Client: The target is darcynin, a bacterial protein, and the site is a mostly helical surface with neighbouring loops. The binder is an antibody Fv.

Target: MSTEPQTMTLFMLVRTTPAWLALAPKDRFAFFDAHIDPLLAAQPAVKLRFYDAEFYDARVSDVLVWETADQAAYRAIVEGLRETPFWDHYFHIVDIIPAIENAYADHYDAKLIGAAA

Starting antibody: VH: EVKLEESGGGLVQPGGSMKLSCAASGFKVSEKTIDWVRQSPEKGLEWVAEIMKESLGGAIHYAESVKGRFTVSRDDSKSSVYLQMNSLRAEDTGIYYCSGSYLDYWGQGTLVTVSA VL: QVVLTQSPGIMSASPGEKVTITCSASSSKYLMYWFQQKPGTSPKLWIYSTSFLSSGVPARFRGSGSGTSYSLTISRMEAEDAATYYCQQNGENYVTFGGGTKLEIK

Here is the predicted structure of the unmutated complex.
Amino acid sequence: MSTEPQTMTLFMLVRTTPAWLALAPKDRFAFFDAHIDPLLAAQPAVKLRFYDAEFYDARVSDVLVWETADQAAYRAIVEGLRETPFWDHYFHIVDIIPAIENAYADHYDAKLIGAAA
Amino acid sequence: EVKLEESGGGLVQPGGSMKLSCAASGFKVSEKTIDWVRQSPEKGLEWVAEIMKESLGGAIHYAESVKGRFTVSRDDSKSSVYLQMNSLRAEDTGIYYCSGSYLDYWGQGTLVTVSA
Amino acid sequence: QVVLTQSPGIMSASPGEKVTITCSASSSKYLMYWFQQKPGTSPKLWIYSTSFLSSGVPARFRGSGSGTSYSLTISRMEAEDAATYYCQQNGENYVTFGGGTKLEIK
Repeated sequence: MSTEPQTMTLFMLVRTTPAWLALAPKDRFAFFDAHIDPLLAAQPAVKLRFYDAEFYDARVSDVLVWETADQAAYRAIVEGLRETPFWDHYFHIVDIIPAIENAYADHYDAKLIGAAA
Repeated sequence: EVKLEESGGGLVQPGGSMKLSCAASGFKVSEKTIDWVRQSPEKGLEWVAEIMKESLGGAIHYAESVKGRFTVSRDDSKSSVYLQMNSLRAEDTGIYYCSGSYLDYWGQGTLVTVSA
Repeated sequence: QVVLTQSPGIMSASPGEKVTITCSASSSKYLMYWFQQKPGTSPKLWIYSTSFLSSGVPARFRGSGSGTSYSLTISRMEAEDAATYYCQQNGENYVTFGGGTKLEIK
């Protein structure tokens, strides 16, 4: 049985607020540089990918996909986010869905779902 | 340590050309949005142009006062951003700064004097 | 393009005095940025996103405002606060600065 830290993917589903939508693009980019980038730089074990979703879902405007095997690092970032206007001022947090890639296939030593043979 | 350093300023006659350099250290120049801002006693601080970081498409924008005369370019191999200034006018005189991450940090500036 | 008008252009304050510098925007904005500049040096981002102090900025500074009216406040003037202060805003693909306010110590 493996004792290695499990890599998890956390899908943070958010919806922009009127406060965020009112900002100019540069204000939004500057906000990320000032508040988000330092949190990520402090926790290099955590990767973030940011996806626009408003074209496909009326409830969720964006999906932040966090990937890490270091859950303490992820929690440190979330604590930091809660101290910025990101949390419940610019974005409403709709849900956070933790997942493990291909856990079923790994458990049964089976072919990865969606992989080419 | 993140650092920006401007160079290439000097004296130039009206109608002349000059190329400024902004040398970056401590980061890849394509990973940050870089702005050019100038300063004169008459106008104070005046934004001139920007080149967006590559992850945002690398778009270049110019102040109306310099459109068609100034060109921004970026060269990652030399860790530099450039401001090519053509058809210079007396009102282009000032200290030229390059600045990163949406004006968060600045070089020390290089003086451009446009005088007959 | 949005024009920023700073007031006053020049002012003096005694040590310990409360200082307020204003920045009026020609149309409604949501965020304002402030820069401090001392002679012979480059500007420093002092207050970002209207009310957040940059690293190393003394707690006596405060930014506030909304719409067309923004301000930088120093609760108790110190000699080291003598400088020129500029407000700045972001348009969609452009940036503008206020004309500056020179703050002197009495």

How do they meet?

Consultant: On the target, K26 forms a salt bridge with VH E50, and D33 with VH K53. Target D27 hydrogen-bonds to VL Y33 and N90, while VH M52, L56 and Y102 gather around target F29. Numbering runs sequentially along each chain. All structures and outcomes here come from computed predictions, not from measurements.

Client: What does VL Y48->A/Y94->G do?

Consultant: Predicted binding is essentially unchanged, so the parent sequence stays. VL Y48 gives up its packing against target A34 and H35, and VL Y94 its backbone hydrogen bond to target K26. New salt bridges, from VH D35 to target K26 and VH K53 to target D37, may compensate.

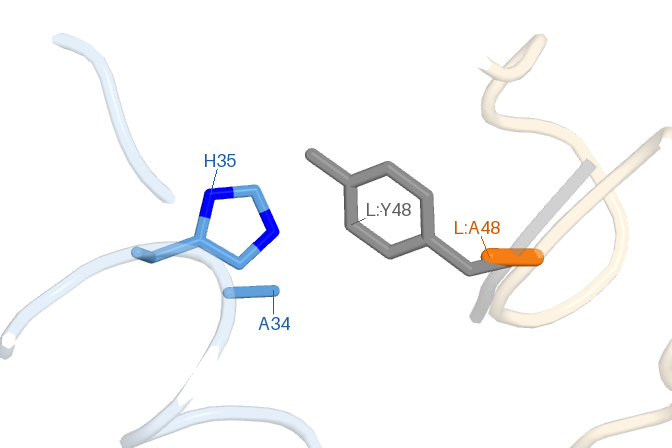
VL Y48->A beside target A34 and H35, with the old side chain gray, the new one orange and target residues blue. Here and below, any dashes link polar atoms that lie close in one sampled model; the text counts only contacts that most of the models share.

Client: And VH Y102->S with VL Y48->L/G91->N?

Consultant: This design scores far below the parent sequence, with no reliable placement on the target. Serine cannot cover target F29, A30 and D33 as the VH Y102 ring does, though any of the swaps could contribute.

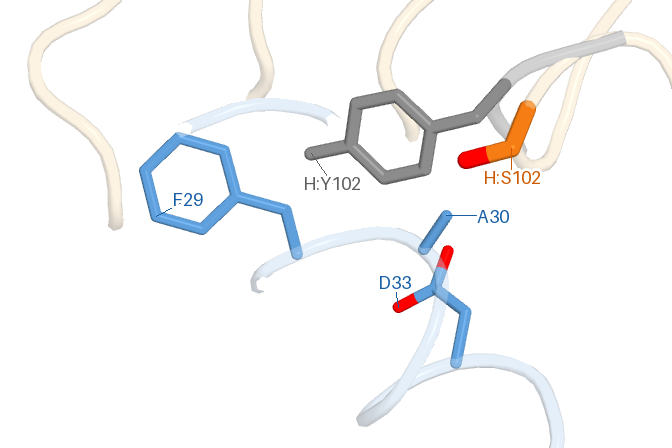
VH Y102->S, overlaid on the parent's pose, near target F29, A30 and D33.

Client: What about VH L56->F/Y102->H with VL Y33->P?

Consultant: Predicted binding is reduced, and the docking is uncertain. Both VH swaps alter residues resting on target F29, while proline lacks the hydroxyl that VL Y33 can offer target D27.

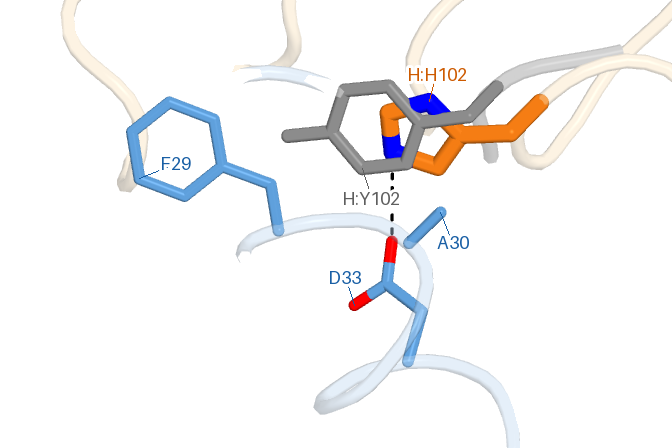
VH Y102->H near target F29, A30 and D33.

Client: How does VH K53->V with VL N90->H fare?

Consultant: It is predicted to impair binding greatly. No dependable pose emerges, but valine cannot keep the salt bridge to target D33, and histidine may fit poorly where asparagine hydrogen-bonds to target D27.

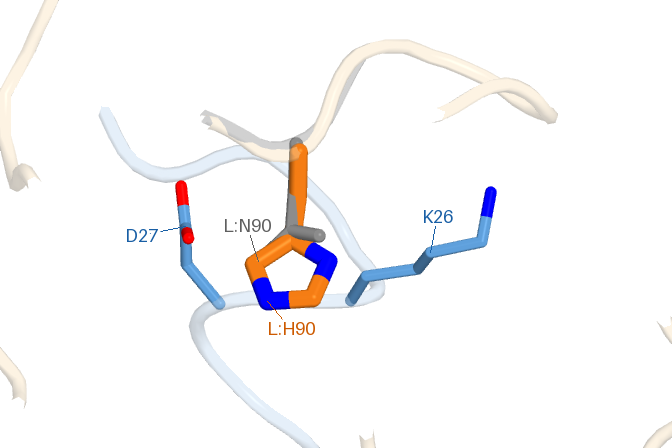
VL N90->H, overlaid on the parent's pose, near target K26 and D27.

Client: And VH Y102->F with VL Y33->L/G91->S?

Consultant: It scores far below the parent sequence, and its contacts are unresolved. Phenylalanine keeps the ring, so suspicion falls more on losing VL Y33's hydrogen bond to target D27, or replacing a flexible glycine beside target K26.

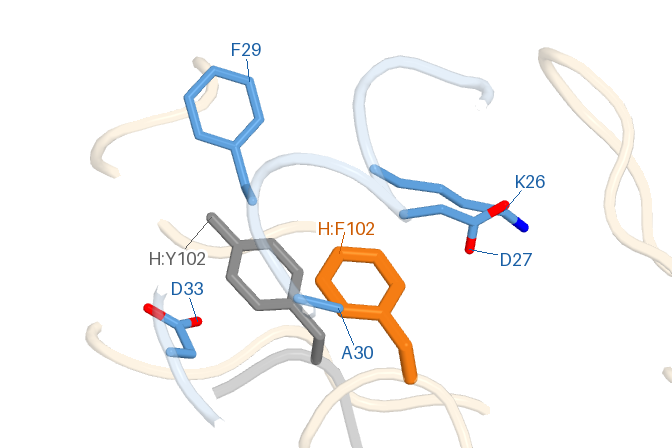
VH Y102->F among target K26, D27, F29, A30 and D33.

Client: What happens with VH M52->G/Y102->L?

Consultant: Predicted binding is sharply reduced. Both original residues lean on target F29, so removing one side chain and shrinking the other plausibly uncovers it, although the complex is too uncertain to confirm that.

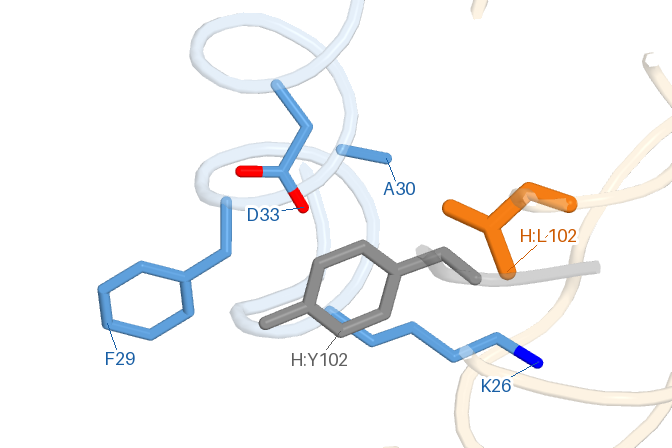
VH Y102->L near target K26, F29, A30 and D33.

Client: And VL Y30->R/L31->M/G91->A?

Consultant: That scores below the parent sequence, without a trustworthy pose. VL Y30 normally rests on target A22, and VL L31 on target L23 and D27. More flexible replacements may fit less well, but the glycine swap could also matter.

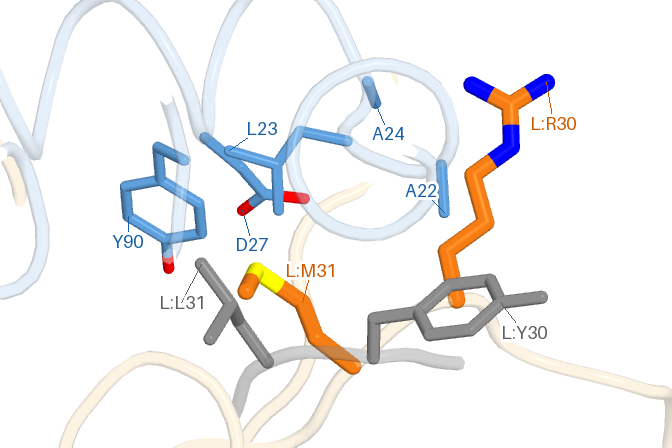
VL Y30->R/L31->M near target A22, L23, A24, D27 and Y90.

Client: What about VH K53->R/S101->H?

Consultant: Predicted binding is about the same, and neither swap is kept. Histidine gains packing against target D33, while arginine only grazes it and the salt bridge disappears. Those effects may cancel.

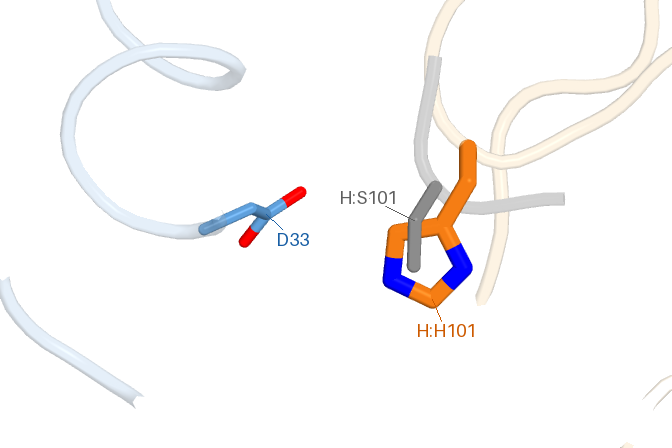
VH S101->H beside target D33.

Client: How does VL L31->V/F52->W do?

Consultant: Predicted binding is greatly improved, and this becomes the parent sequence. Valine preserves leucine's contacts with target L23 and D27. Where phenylalanine meets target H35 and P85, tryptophan spreads across the target loop residues T84, P85 and H89. Its broader ring is the likelier cause, though the swaps come together. VL Y48 also trades target A34 for F31.

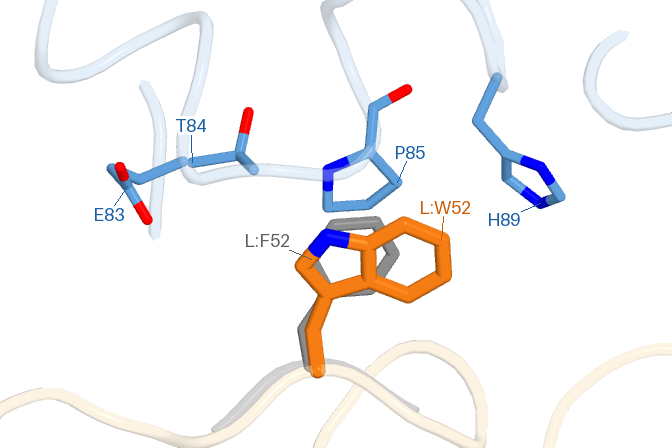
VL F52->W, with the old binder overlaid on the new pose, near target E83, T84, P85 and H89.

Client: And VH S101->N/Y102->F with VL Y30->D?

Consultant: This scores above the parent sequence and replaces it. Asparagine reaches further than serine, packing against target D33 and hydrogen-bonding to its backbone, which may explain the gain. Phenylalanine retains tyrosine's contacts with target K26, F29, A30 and D33, suggesting the hydroxyl is dispensable. VL D30 still touches target A22.

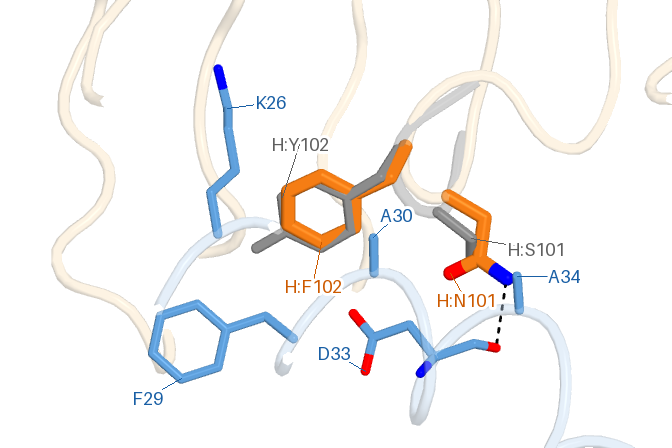
VH S101->N/Y102->F near target K26, F29, A30, D33 and A34.

Client: What of VH E50->D with VL Y48->T/E92->D?

Consultant: Predicted binding is reduced. VH D50 keeps the salt bridge to target K26, and VL D92 stays peripheral. Threonine, however, only brushes target H35, whereas VL Y48 spans target F31, H35 and P85. That loss may be responsible, along with the disappearance of VH N101's hydrogen bond.

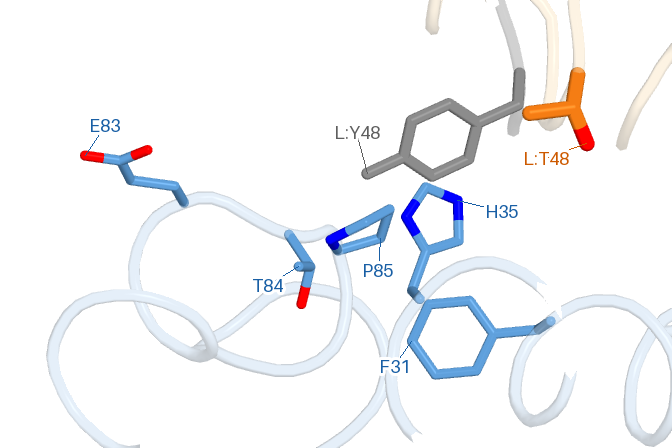
VL Y48->T near target F31, H35, E83, T84 and P85.

Client: And VH I34->M/K53->R with VL D30->Y?

Consultant: These swaps are predicted to improve binding, and all are carried forward. Arginine now keeps the salt bridge to target D33 and adds packing against it. Since it makes no such bridge alongside VH H101, its value seems to depend on its neighbours. VH M34 has no stable target contact, and the restored VL Y30 meets target A22 as aspartate does.

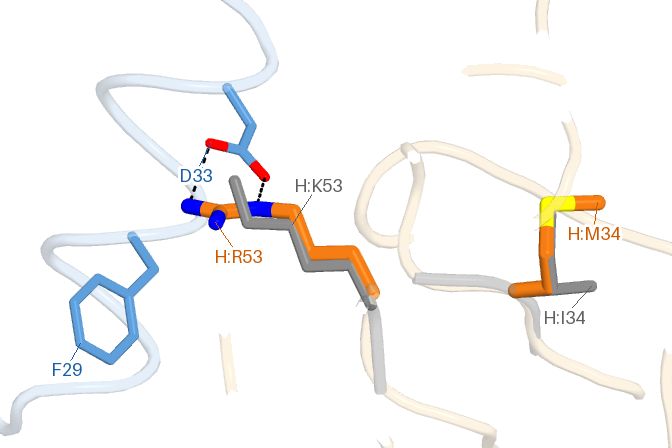
VH I34->M/K53->R with target F29 and D33.

Client: How about VH L56->F with VL Y48->A/E92->Q?

Consultant: The design scores far below the parent sequence. VH F56 adds contact with target D33 and VL Q92 remains marginal, but alanine abandons target F31, H35 and P85. The starting antibody tolerates that alanine in another combination, so the tyrosine may matter more in its present setting.

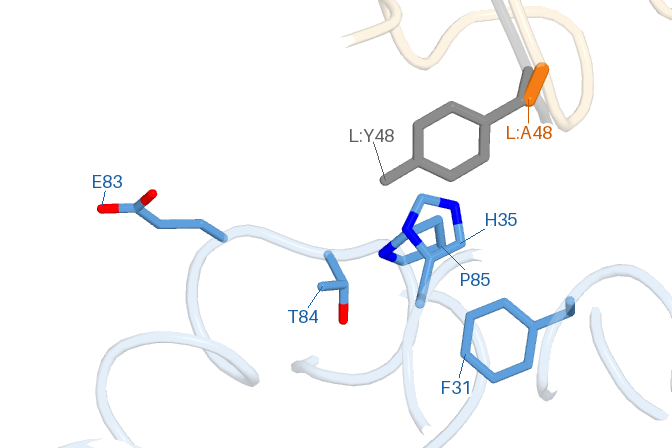
VL Y48->A near target F31, H35, E83, T84 and P85.

Client: And VH R53->K/E54->K with VL W52->F?

Consultant: It is predicted to impair binding. VH K53 retains the salt bridge to target D33 but not the packing, and VL F52 lets go of target T84. Both losses argue for the larger side chains, although the charge reversal at VH 54, outside the contacts, could contribute.

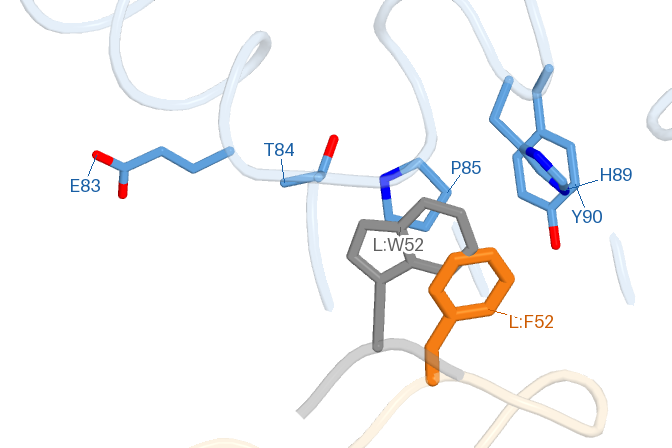
VL W52->F near target E83, T84, P85, H89 and Y90.

Client: What does VH N101->I with VL Y33->H/Y48->T do?

Consultant: Predicted binding is greatly reduced. The hydrogen bonds from VH 101 to target D33 and VL 33 to target D27 vanish, and threonine hardly reaches target P85. The antibody shifts, with VH F102 leaving target K26 and F29, perhaps because several anchors go at once.

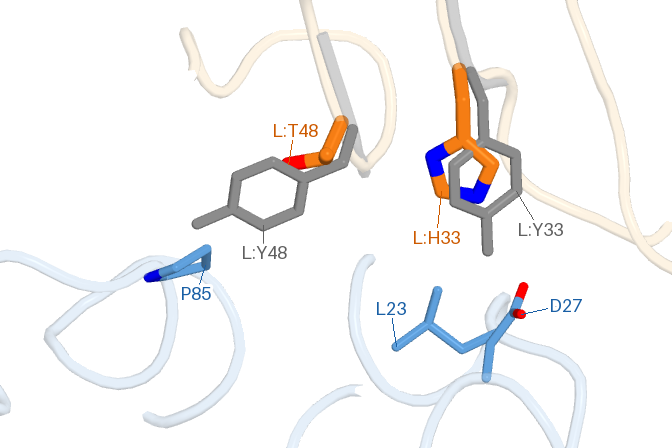
VL Y33->H/Y48->T, with the old binder overlaid on the new pose, near target L23, D27 and P85.

Client: And VL Y48->D/N90->D/Y94->A?

Consultant: It scores far below the parent sequence, with no convincing arrangement. One aspartate replaces a ring lying against target F31 and P85, and the other puts negative charge beside target D27. Charge burial and repulsion are plausible causes, while the alanine's share is unclear.

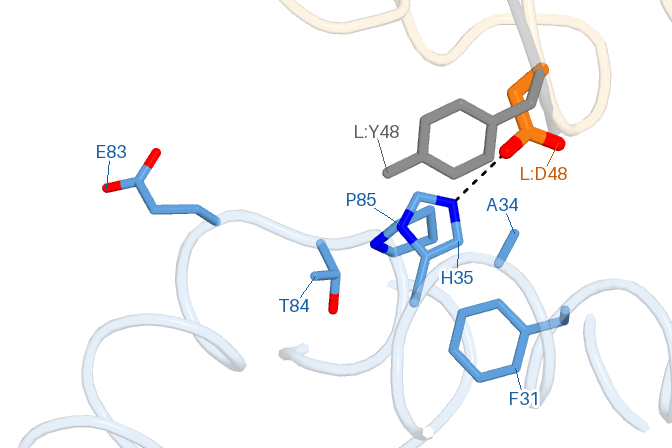
VL Y48->D near target F31, A34, H35, E83, T84 and P85.

Client: Which design is best overall?

Consultant: The one carrying VH I34->M/K53->R/S101->N/Y102->F and VL L31->V/F52->W. It scores far above the start, with a confidently predicted interface.

Its sequence: VH: EVKLEESGGGLVQPGGSMKLSCAASGFKVSEKTMDWVRQSPEKGLEWVAEIMRESLGGAIHYAESVKGRFTVSRDDSKSSVYLQMNSLRAEDTGIYYCSGNFLDYWGQGTLVTVSA VL: QVVLTQSPGIMSASPGEKVTITCSASSSKYVMYWFQQKPGTSPKLWIYSTSWLSSGVPARFRGSGSGTSYSLTISRMEAEDAATYYCQQNGENYVTFGGGTKLEIK

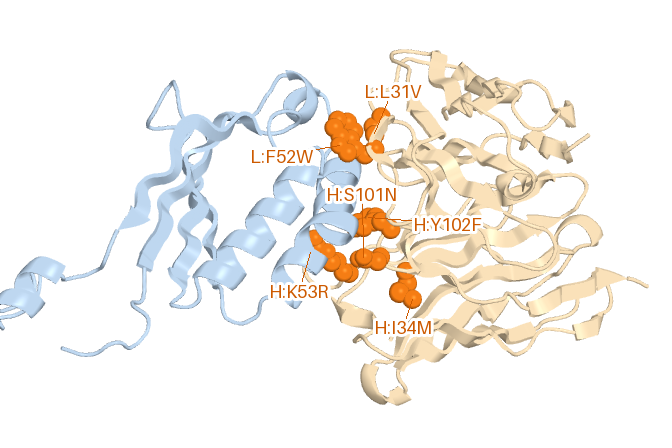
The final complex, with the target pale blue, the binder pale orange and side chains that differ from the start as orange spheres.

Client: What does this target want from a binder?

Consultant: The predictions favor aromatic cover: tryptophan at VL 52 over target T84, P85 and H89, tyrosine at VL 48 against target F31, H35 and P85, and phenylalanine or tyrosine at VH 102 across target F29 and A30. Smaller hydrophobic residues, VH L56 and VL V31, flank them.

They also favor a partner for each central charge. Target K26 takes an acid at VH 50, target D27 takes hydrogen bonds from VL Y33 and N90, and target D33 takes VH R53, with VH N101 holding its backbone.

Designs generally score lower when they shrink those rings, remove those polar partners, put an acid beside target D27 or replace VL G91. Because the swaps come in groups, each single-position preference remains an inference.